Engineer: The target is a bacterial Pleckstrin homology domain-containing protein from Bacillales, possibly just one domain of it: MGRSVHFGKTDFTLRLTGLHTLLALKNTITIPYQSIKHVEVGSFVPPTWMLRMPGTSFGPLNIYEGSFQHRNEWYFLSFAQTDSLLILEVEGHAKYQHVIVQLENPTEVAATLRKYLRDQKAP

The starting design is an 89-residue minibinder: DEEFEREFREEIMRNLRRDRRLMIRILAESEDGEEAAEAMEAARERYQRLRARMAQEMSLEELRQAAREAEELQRHIIRERRRLRHHHQ

Predicted starting complex, target first:
């Protein structure tokens, strides 16, 4: 599909390929597990007036790709639907506080991610 | 593995609980309760069947199927809410 995830020892990586990379002007996002404060599979509707820097959006089609800013928080968005999205709330990342991405198996990815987050706290 | 399958099952249940809350909110916000209840009837039935299935032992492949069904259910509910809102525009 052009969006894939990788679970590293200490971090989670989202990889974009093809058209998604072009529209987002970015091909990878790496987030340390320690920075991930919330994991959810749910719906997200972007605020009406997000700054696009650099991001591509076609609001009526619910297509958002790239970096956006709203209320001094940075969002990385990569989706073409508003439901069943993997939603990450992030603290301490170099740029983003929110990462919202469409995946083919978001529930399984979320479950896997929660397991890795828990394993990072094991003795 | 057992720990992962437990986490996966819990994630599916989180999705289902969110879907149930969304249906309740749609019914509460509706100007025409009968219309909203009718629109949500198929979703309610799918929710109940899936929830009952989740109470049983499930293989990993069955969990994957259940996850897809929960995701599709959410999409259906959101589509019906959009339809109800346009009907009253």

Where do they meet?

Analyst: Binder helix 1 lies along the target helix spanning Pro106 to Asp119 and reaches a strand at Val41. Binder helix 3 meets the start of that target helix and the loop holding Asp83 and Ser84. All structures, and all verdicts on whether binding rises, falls or holds, come from computation rather than measurement.

Engineer: Each trial mutates the incumbent, the best binder so far. First come E7L and F8H. Glu7 touches target Ala111 and Arg114 and pairs with Arg118, while Phe8 rests on Thr107, Glu108 and Ala111. What happens?

Analyst: The predicted effect is strongly negative, and no reliable pose emerges. Losing either the charge or the hydrophobic packing could be responsible.

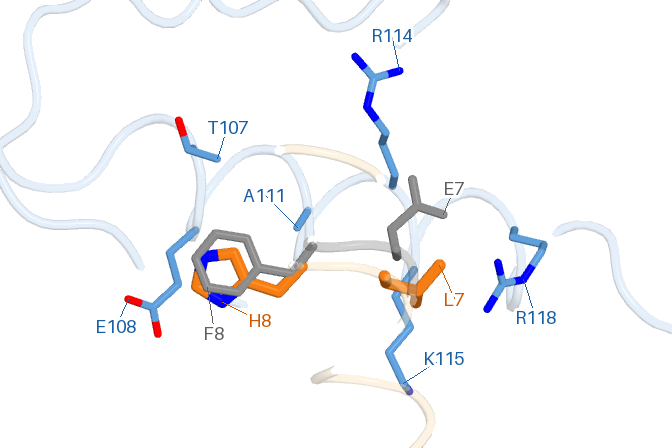
E7L and F8H near target Thr107, Ala111 and Arg118, with old side chains gray, new ones orange and target residues blue. Each close-up shows one of several predicted models, with close polar atoms joined by dashes; the description keeps to bonds found in a majority of the models.

Engineer: What about F4Y? Phe4 lies against target Glu108, Ala111, Thr112 and Lys115.

Analyst: One added hydroxyl has a large negative predicted effect. Tyr4 hydrogen-bonds to Glu108 and keeps Thr112 but leaves Ala111 and Lys115, suggesting that the polar tip unseats the ring.

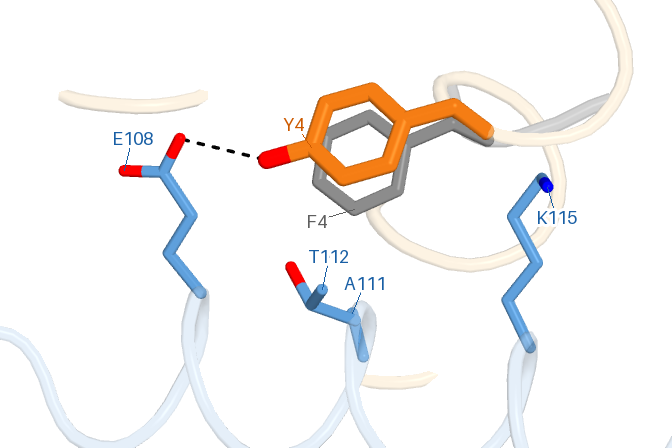
F4Y with target Glu108, Ala111, Thr112 and Lys115.

Engineer: Next are A67Y and R82N. Ala67 sits against target Thr107, and Arg82 grazes Thr82.

Analyst: The prediction is sharply negative, with no dependable placement. Tyrosine may crowd Thr107, though neither mutation is isolated.

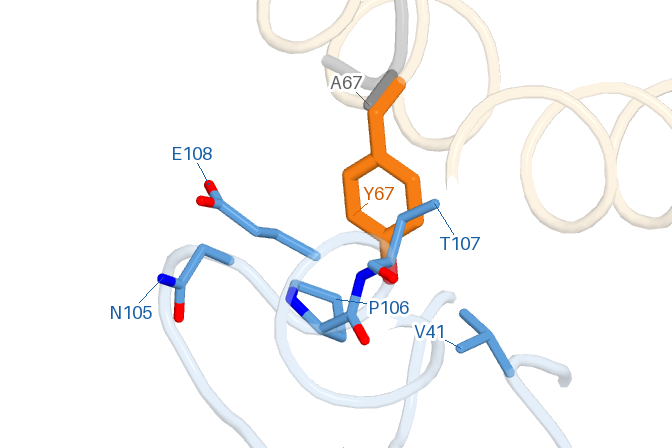
A67Y, overlaid on the earlier pose, near target Pro106, Thr107 and Glu108.

Engineer: And Q74N? Gln74 hydrogen-bonds to the backbone of target Ser84.

Analyst: The predicted effect is neutral. The shorter Asn74 only brushes Ser43, Asp83 and Ser84, so that bond appears dispensable. The incumbent stays.

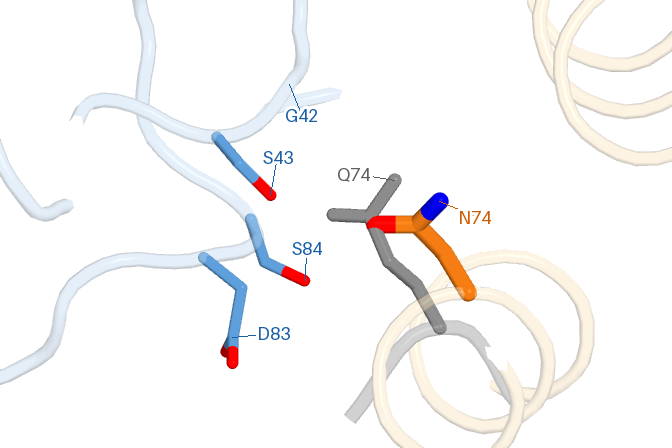
Q74N with target Ser43, Asp83 and Ser84.

Engineer: Consider E11F. Glu11 touches target Thr107 and Ala110 and forms a salt bridge with Arg114.

Analyst: That is heavily negative in the prediction, and the pose becomes uncertain. A rigid ring probably fits poorly here, and it cannot accept Arg114's hydrogen bonds as glutamate does.

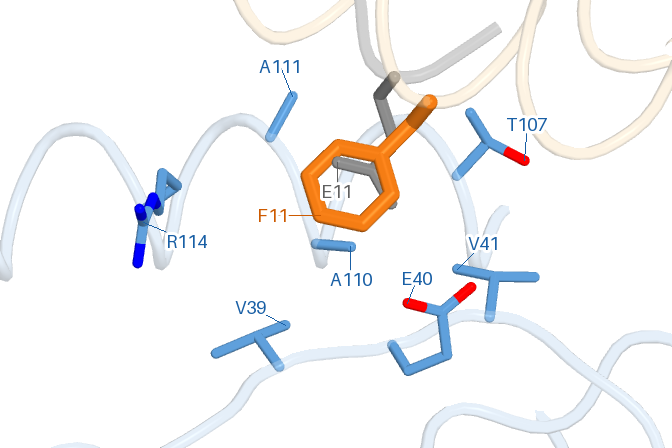
E11F with target Thr107, Ala110 and Arg114.

Engineer: Suppose that glutamate shrinks instead, with E11S and R14A? Arg14 lies against target Arg114 despite their like charges.

Analyst: The pair has a strongly negative predicted effect. Ser11 hydrogen-bonds to Arg114 and touches Ala111 but misses Thr107 and Ala110, while Ala14 makes no lasting contact. Together they probably cover too little surface.

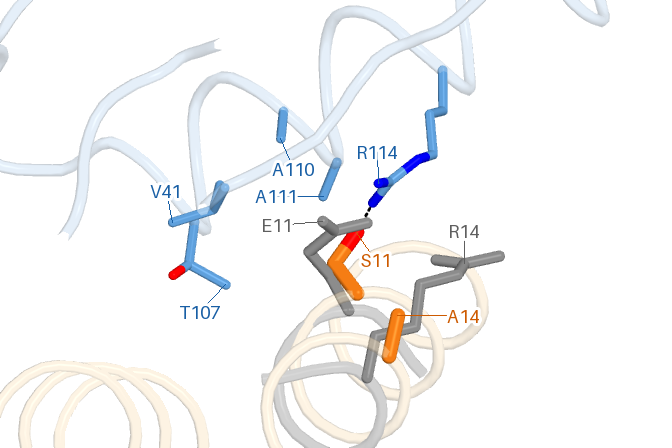
E11S and R14A with target Thr107, Ala111 and Arg114.

Engineer: How about R14W with N15A? Arg14 flanks target Arg114, and Asn15 touches Val41 and hydrogen-bonds to Thr107.

Analyst: Again the predicted effect is large and negative. With no trustworthy pose, added bulk and lost contacts cannot be told apart as causes.

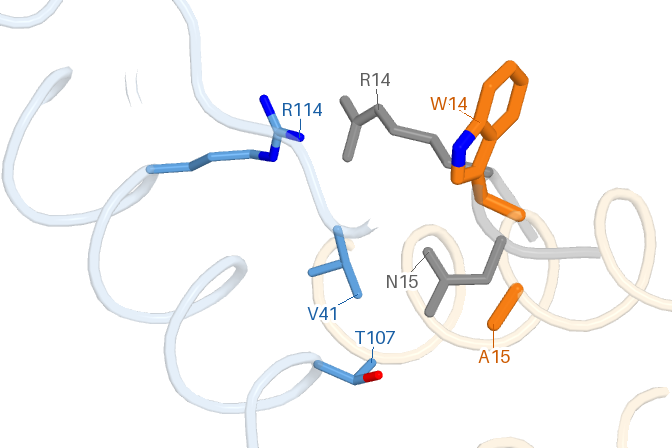
R14W and N15A with target Val41, Thr107 and Arg114.

Engineer: Now R14W comes with E7K, changing the residues beside target Arg114 and Arg118.

Analyst: The prediction turns steeply negative, leaving the binding mode unresolved. Lysine would face positive charges, but tryptophan may contribute too.

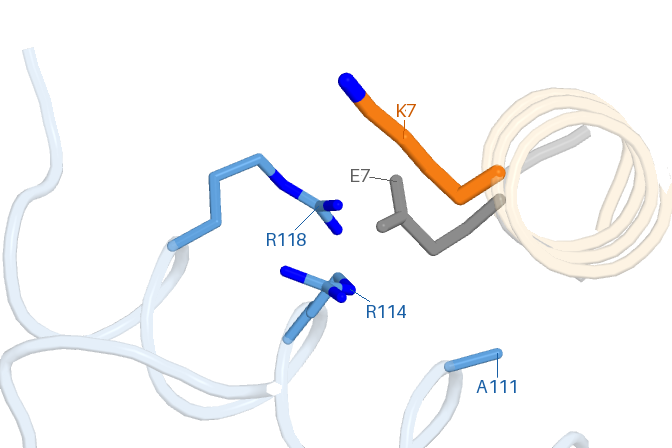
E7K with target Ala111, Arg114 and Arg118.

Engineer: What does E7Q do alone, at the glutamate paired with target Arg118?

Analyst: Its predicted effect is plainly negative. Gln7 only skims Ala111, Arg114 and Arg118, and binder Arg6 now sits near Arg118. Since glutamine is about glutamate's size, the missing charge is the likely cause.

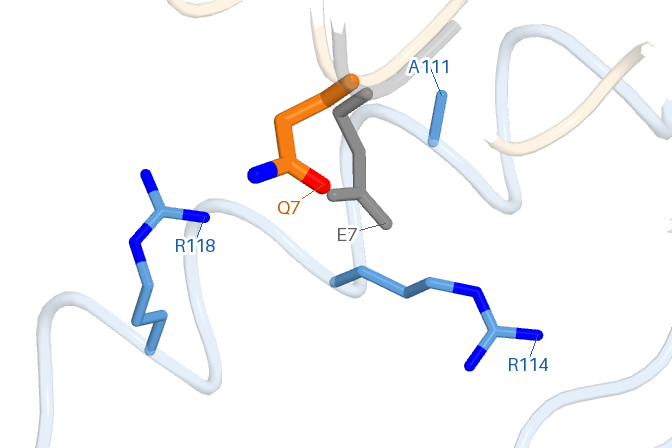
E7Q with target Ala111, Arg114 and Arg118.

Engineer: Then there is R18Y. Arg18 hydrogen-bonds to the backbone of target Val41.

Analyst: The predicted effect is positive, and this becomes the incumbent. Tyr18 lies over Glu40 and Gly42 and hydrogen-bonds to Ser43's backbone and side chain. Binder Gln74 also reaches that backbone. Glycine leaves the strand exposed, which plausibly suits a flat ring.

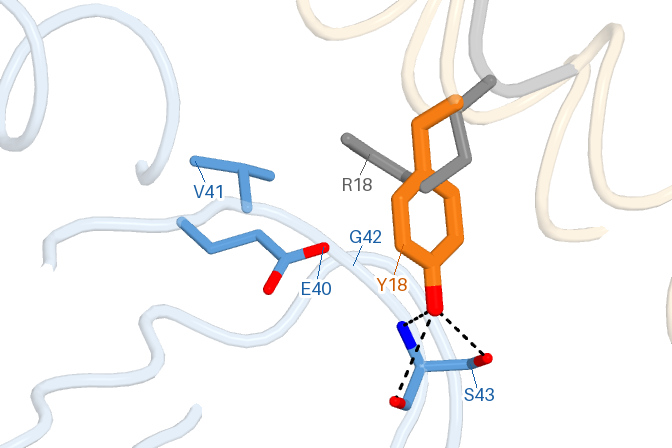
R18Y with target Glu40, Val41, Gly42 and Ser43.

Engineer: On that background, take E11Q and I78V. Glu11 now touches target Thr107, Ala110 and Ala111 and pairs with Arg114, while Ile78 contacts Asp83.

Analyst: Together they give a positive predicted effect, and both carry forward. Gln11 holds Arg114 by a hydrogen bond, and Val78 still meets Asp83. Binder Arg21 gains a salt bridge with target Glu40, while Tyr18 trades its bond to the Ser43 side chain for packing. A small shift in seating may explain the gain, but neither mutation can be credited alone.

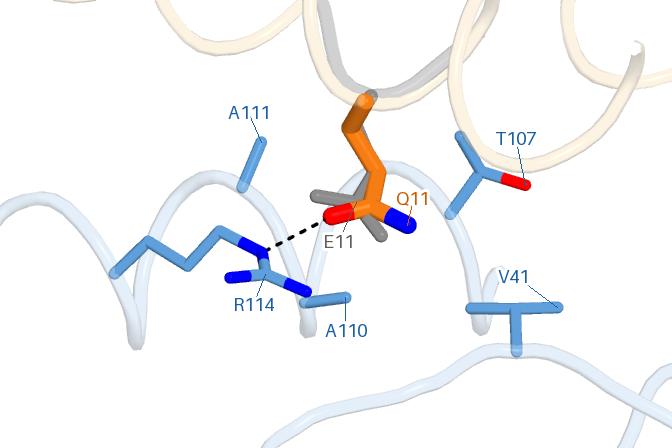
E11Q with target Thr107, Ala110, Ala111 and Arg114.

Engineer: What of E7D and F8L? Glu7 currently rests on target Ala111 and Arg114, and Phe8 on Thr107, Glu108 and Ala111.

Analyst: They come out neutral in the prediction and are not kept. Asp7 pairs with Arg118, and Leu8 retains Thr107 and Glu108, though binder Phe4 loses Ala111 and Thr112. Preserving an acid and a hydrophobe may be enough.

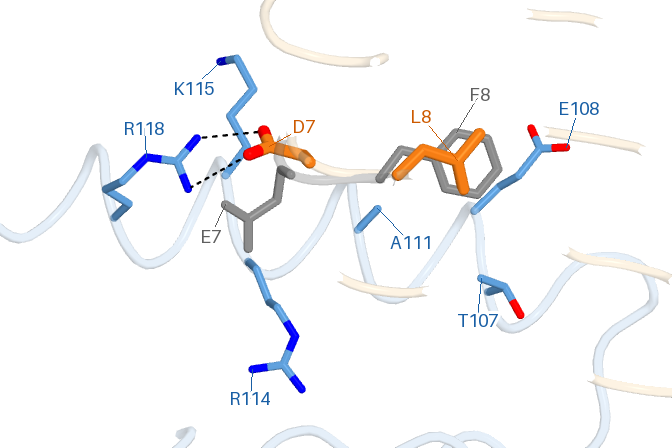
E7D and F8L with target Thr107, Glu108 and Arg118.

Engineer: Next come Y18N and R64Y. Tyr18 covers target Glu40, Gly42 and Ser43, and Arg64 pairs with Glu108.

Analyst: The predicted effect is negative by a wide margin. Asn18 hydrogen-bonds to Glu40 and the Val41 backbone, Tyr64 hydrogen-bonds to Glu108, and binder Arg21 loses Glu40. The new bonds apparently cannot replace the ring's packing and the salt bridges, though each mutation's share is unknown.

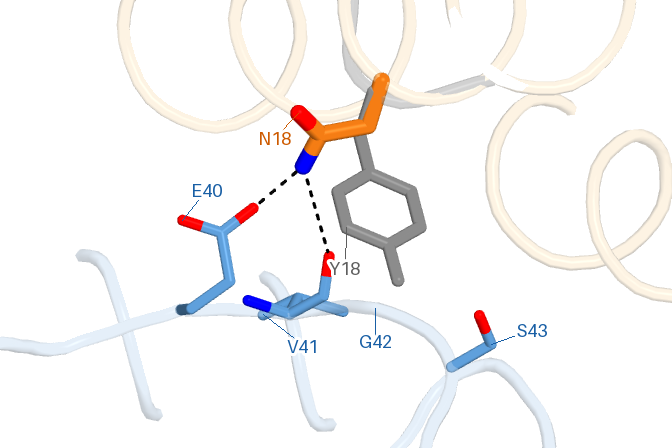
Y18N with target Glu40, Val41, Gly42 and Ser43.

Engineer: And N15D, where asparagine touches target Val41 and hydrogen-bonds to Thr107?

Analyst: Predicted binding is essentially unchanged, so the incumbent stands. Asp15 keeps both interactions, presumably because its shape is so similar.

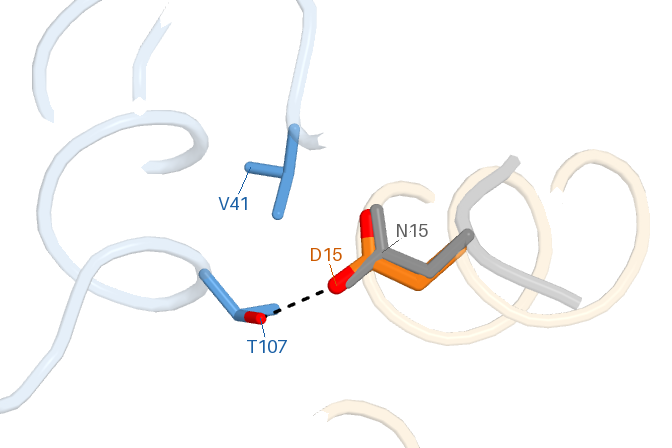
N15D with target Val41 and Thr107.

Engineer: How does R82S fare? Binder Arg82 has only a glancing contact with target Thr82.

Analyst: The predicted effect is negligible, and it is not adopted. Ser82 makes no persistent contact, so this position seems peripheral.

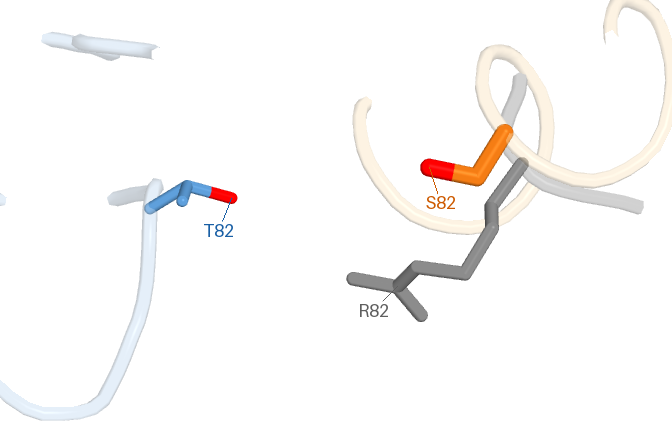
R82S with target Thr82.

Engineer: Y18R restores arginine where tyrosine spans target Glu40 to Ser43. What follows?

Analyst: A clearly negative predicted effect. Arg18 pairs with Glu40 and bonds to the Val41 backbone, but binder Arg21 and Glu3 lose their salt bridges to Glu40 and Arg118. The ring's coverage seems worth more than arginine's charge.

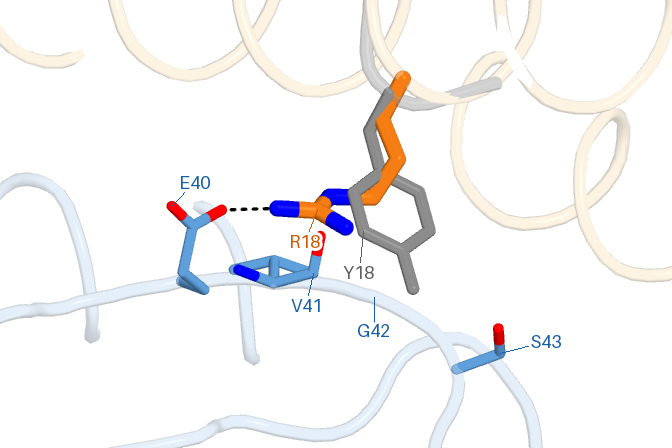
Y18R with target Glu40, Val41, Gly42 and Ser43.

Engineer: Take F4L and E7R. Phe4 sits among target Glu108, Ala111, Thr112 and Lys115, with Glu7 on Ala111 and Arg114.

Analyst: For this pair the prediction is very negative, without a credible pose. Charge repulsion would fit the other position 7 results, but losing the ring may also matter.

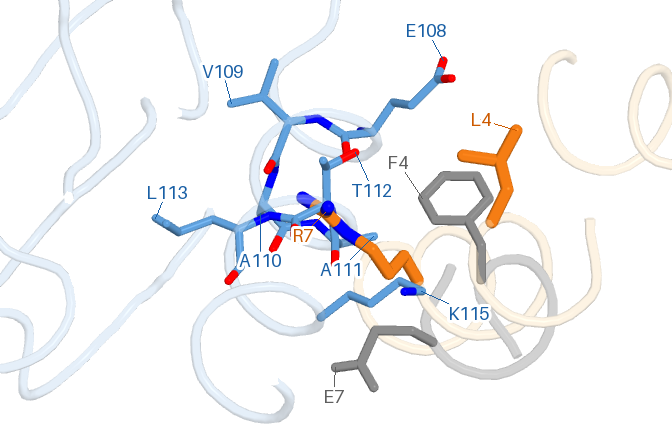
F4L and E7R, overlaid on the earlier pose, near target Ala111, Thr112 and Lys115.

Engineer: What about Q11E with N15L? Gln11 hydrogen-bonds to target Arg114, and Asn15 to Thr107 beside Val41.

Analyst: The net predicted effect is neutral, and neither is kept. Glu11 regains its salt bridge, Leu15 touches only Val41, and binder Arg21 loses Glu40. The mutations may each be tolerated, or may offset one another.

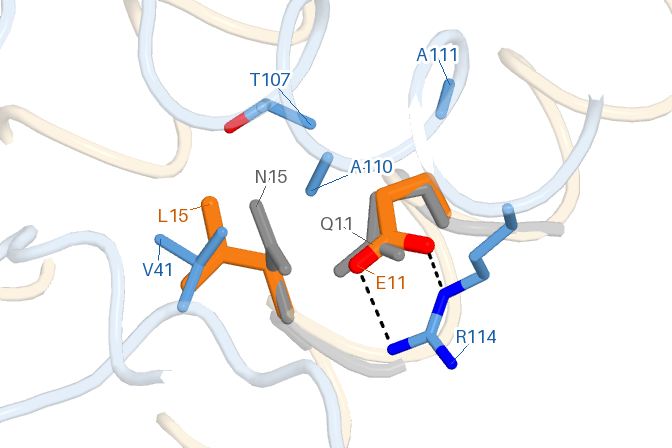
Q11E and N15L with target Val41, Thr107 and Arg114.

Engineer: And R14M, at the arginine lying against target Arg114?

Analyst: The prediction shows no real change. Met14 keeps the packing without the repulsion, while binder Glu3 loses its salt bridge to Arg118. Charge at position 14 seems to matter little, and the incumbent remains.

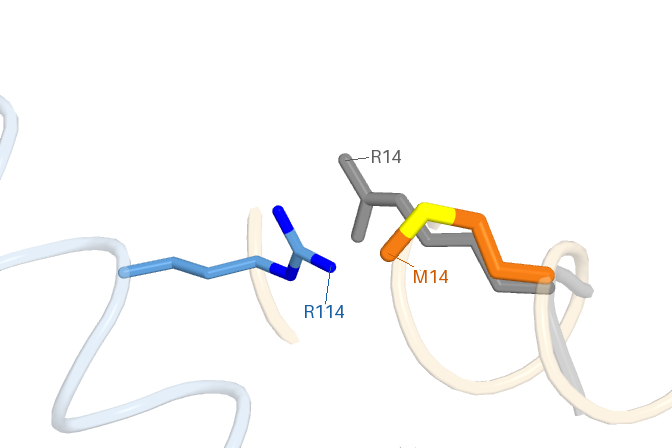
R14M with target Arg114.

Engineer: Which design is best overall?

Analyst: The one carrying R18Y, E11Q and I78V, which is predicted to be far better than the start and has a confidently modelled interface: DEEFEREFREQIMRNLRYDRRLMIRILAESEDGEEAAEAMEAARERYQRLRARMAQEMSLEELRQAAREAEELQRHIVRERRRLRHHHQ

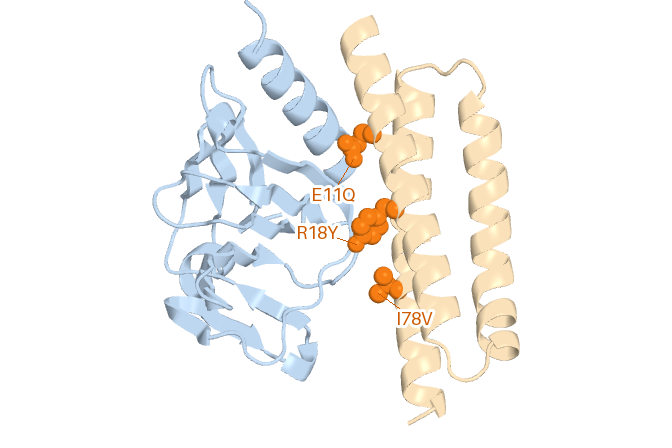
The final complex, with the target pale blue, the binder pale orange and side chains that differ from the start as orange spheres.

Engineer: So what does this target want from a binder?

Analyst: Along the target helix, the predictions favor phenylalanine at binder position 4, a hydrophobe at 8, an acid at 7 near Arg114 and Arg118, and glutamine or glutamate at 11. On the strand, they favor tyrosine at 18 over Gly42, with Arg21 able to reach Glu40. Helix 3 contributes Arg64 against target Glu108, Glu71 against Ser84 and Thr107, and Arg75 against Asp83, though none is tested alone. Binder positions 14, 15, 74 and 82 allow some variation.

The predictions disfavor tyrosine at 4, losing the acid at 7, phenylalanine at 11 and giving up the ring at 18. Bulky rings at 14 or 67 also look risky, although that evidence comes only from paired mutations.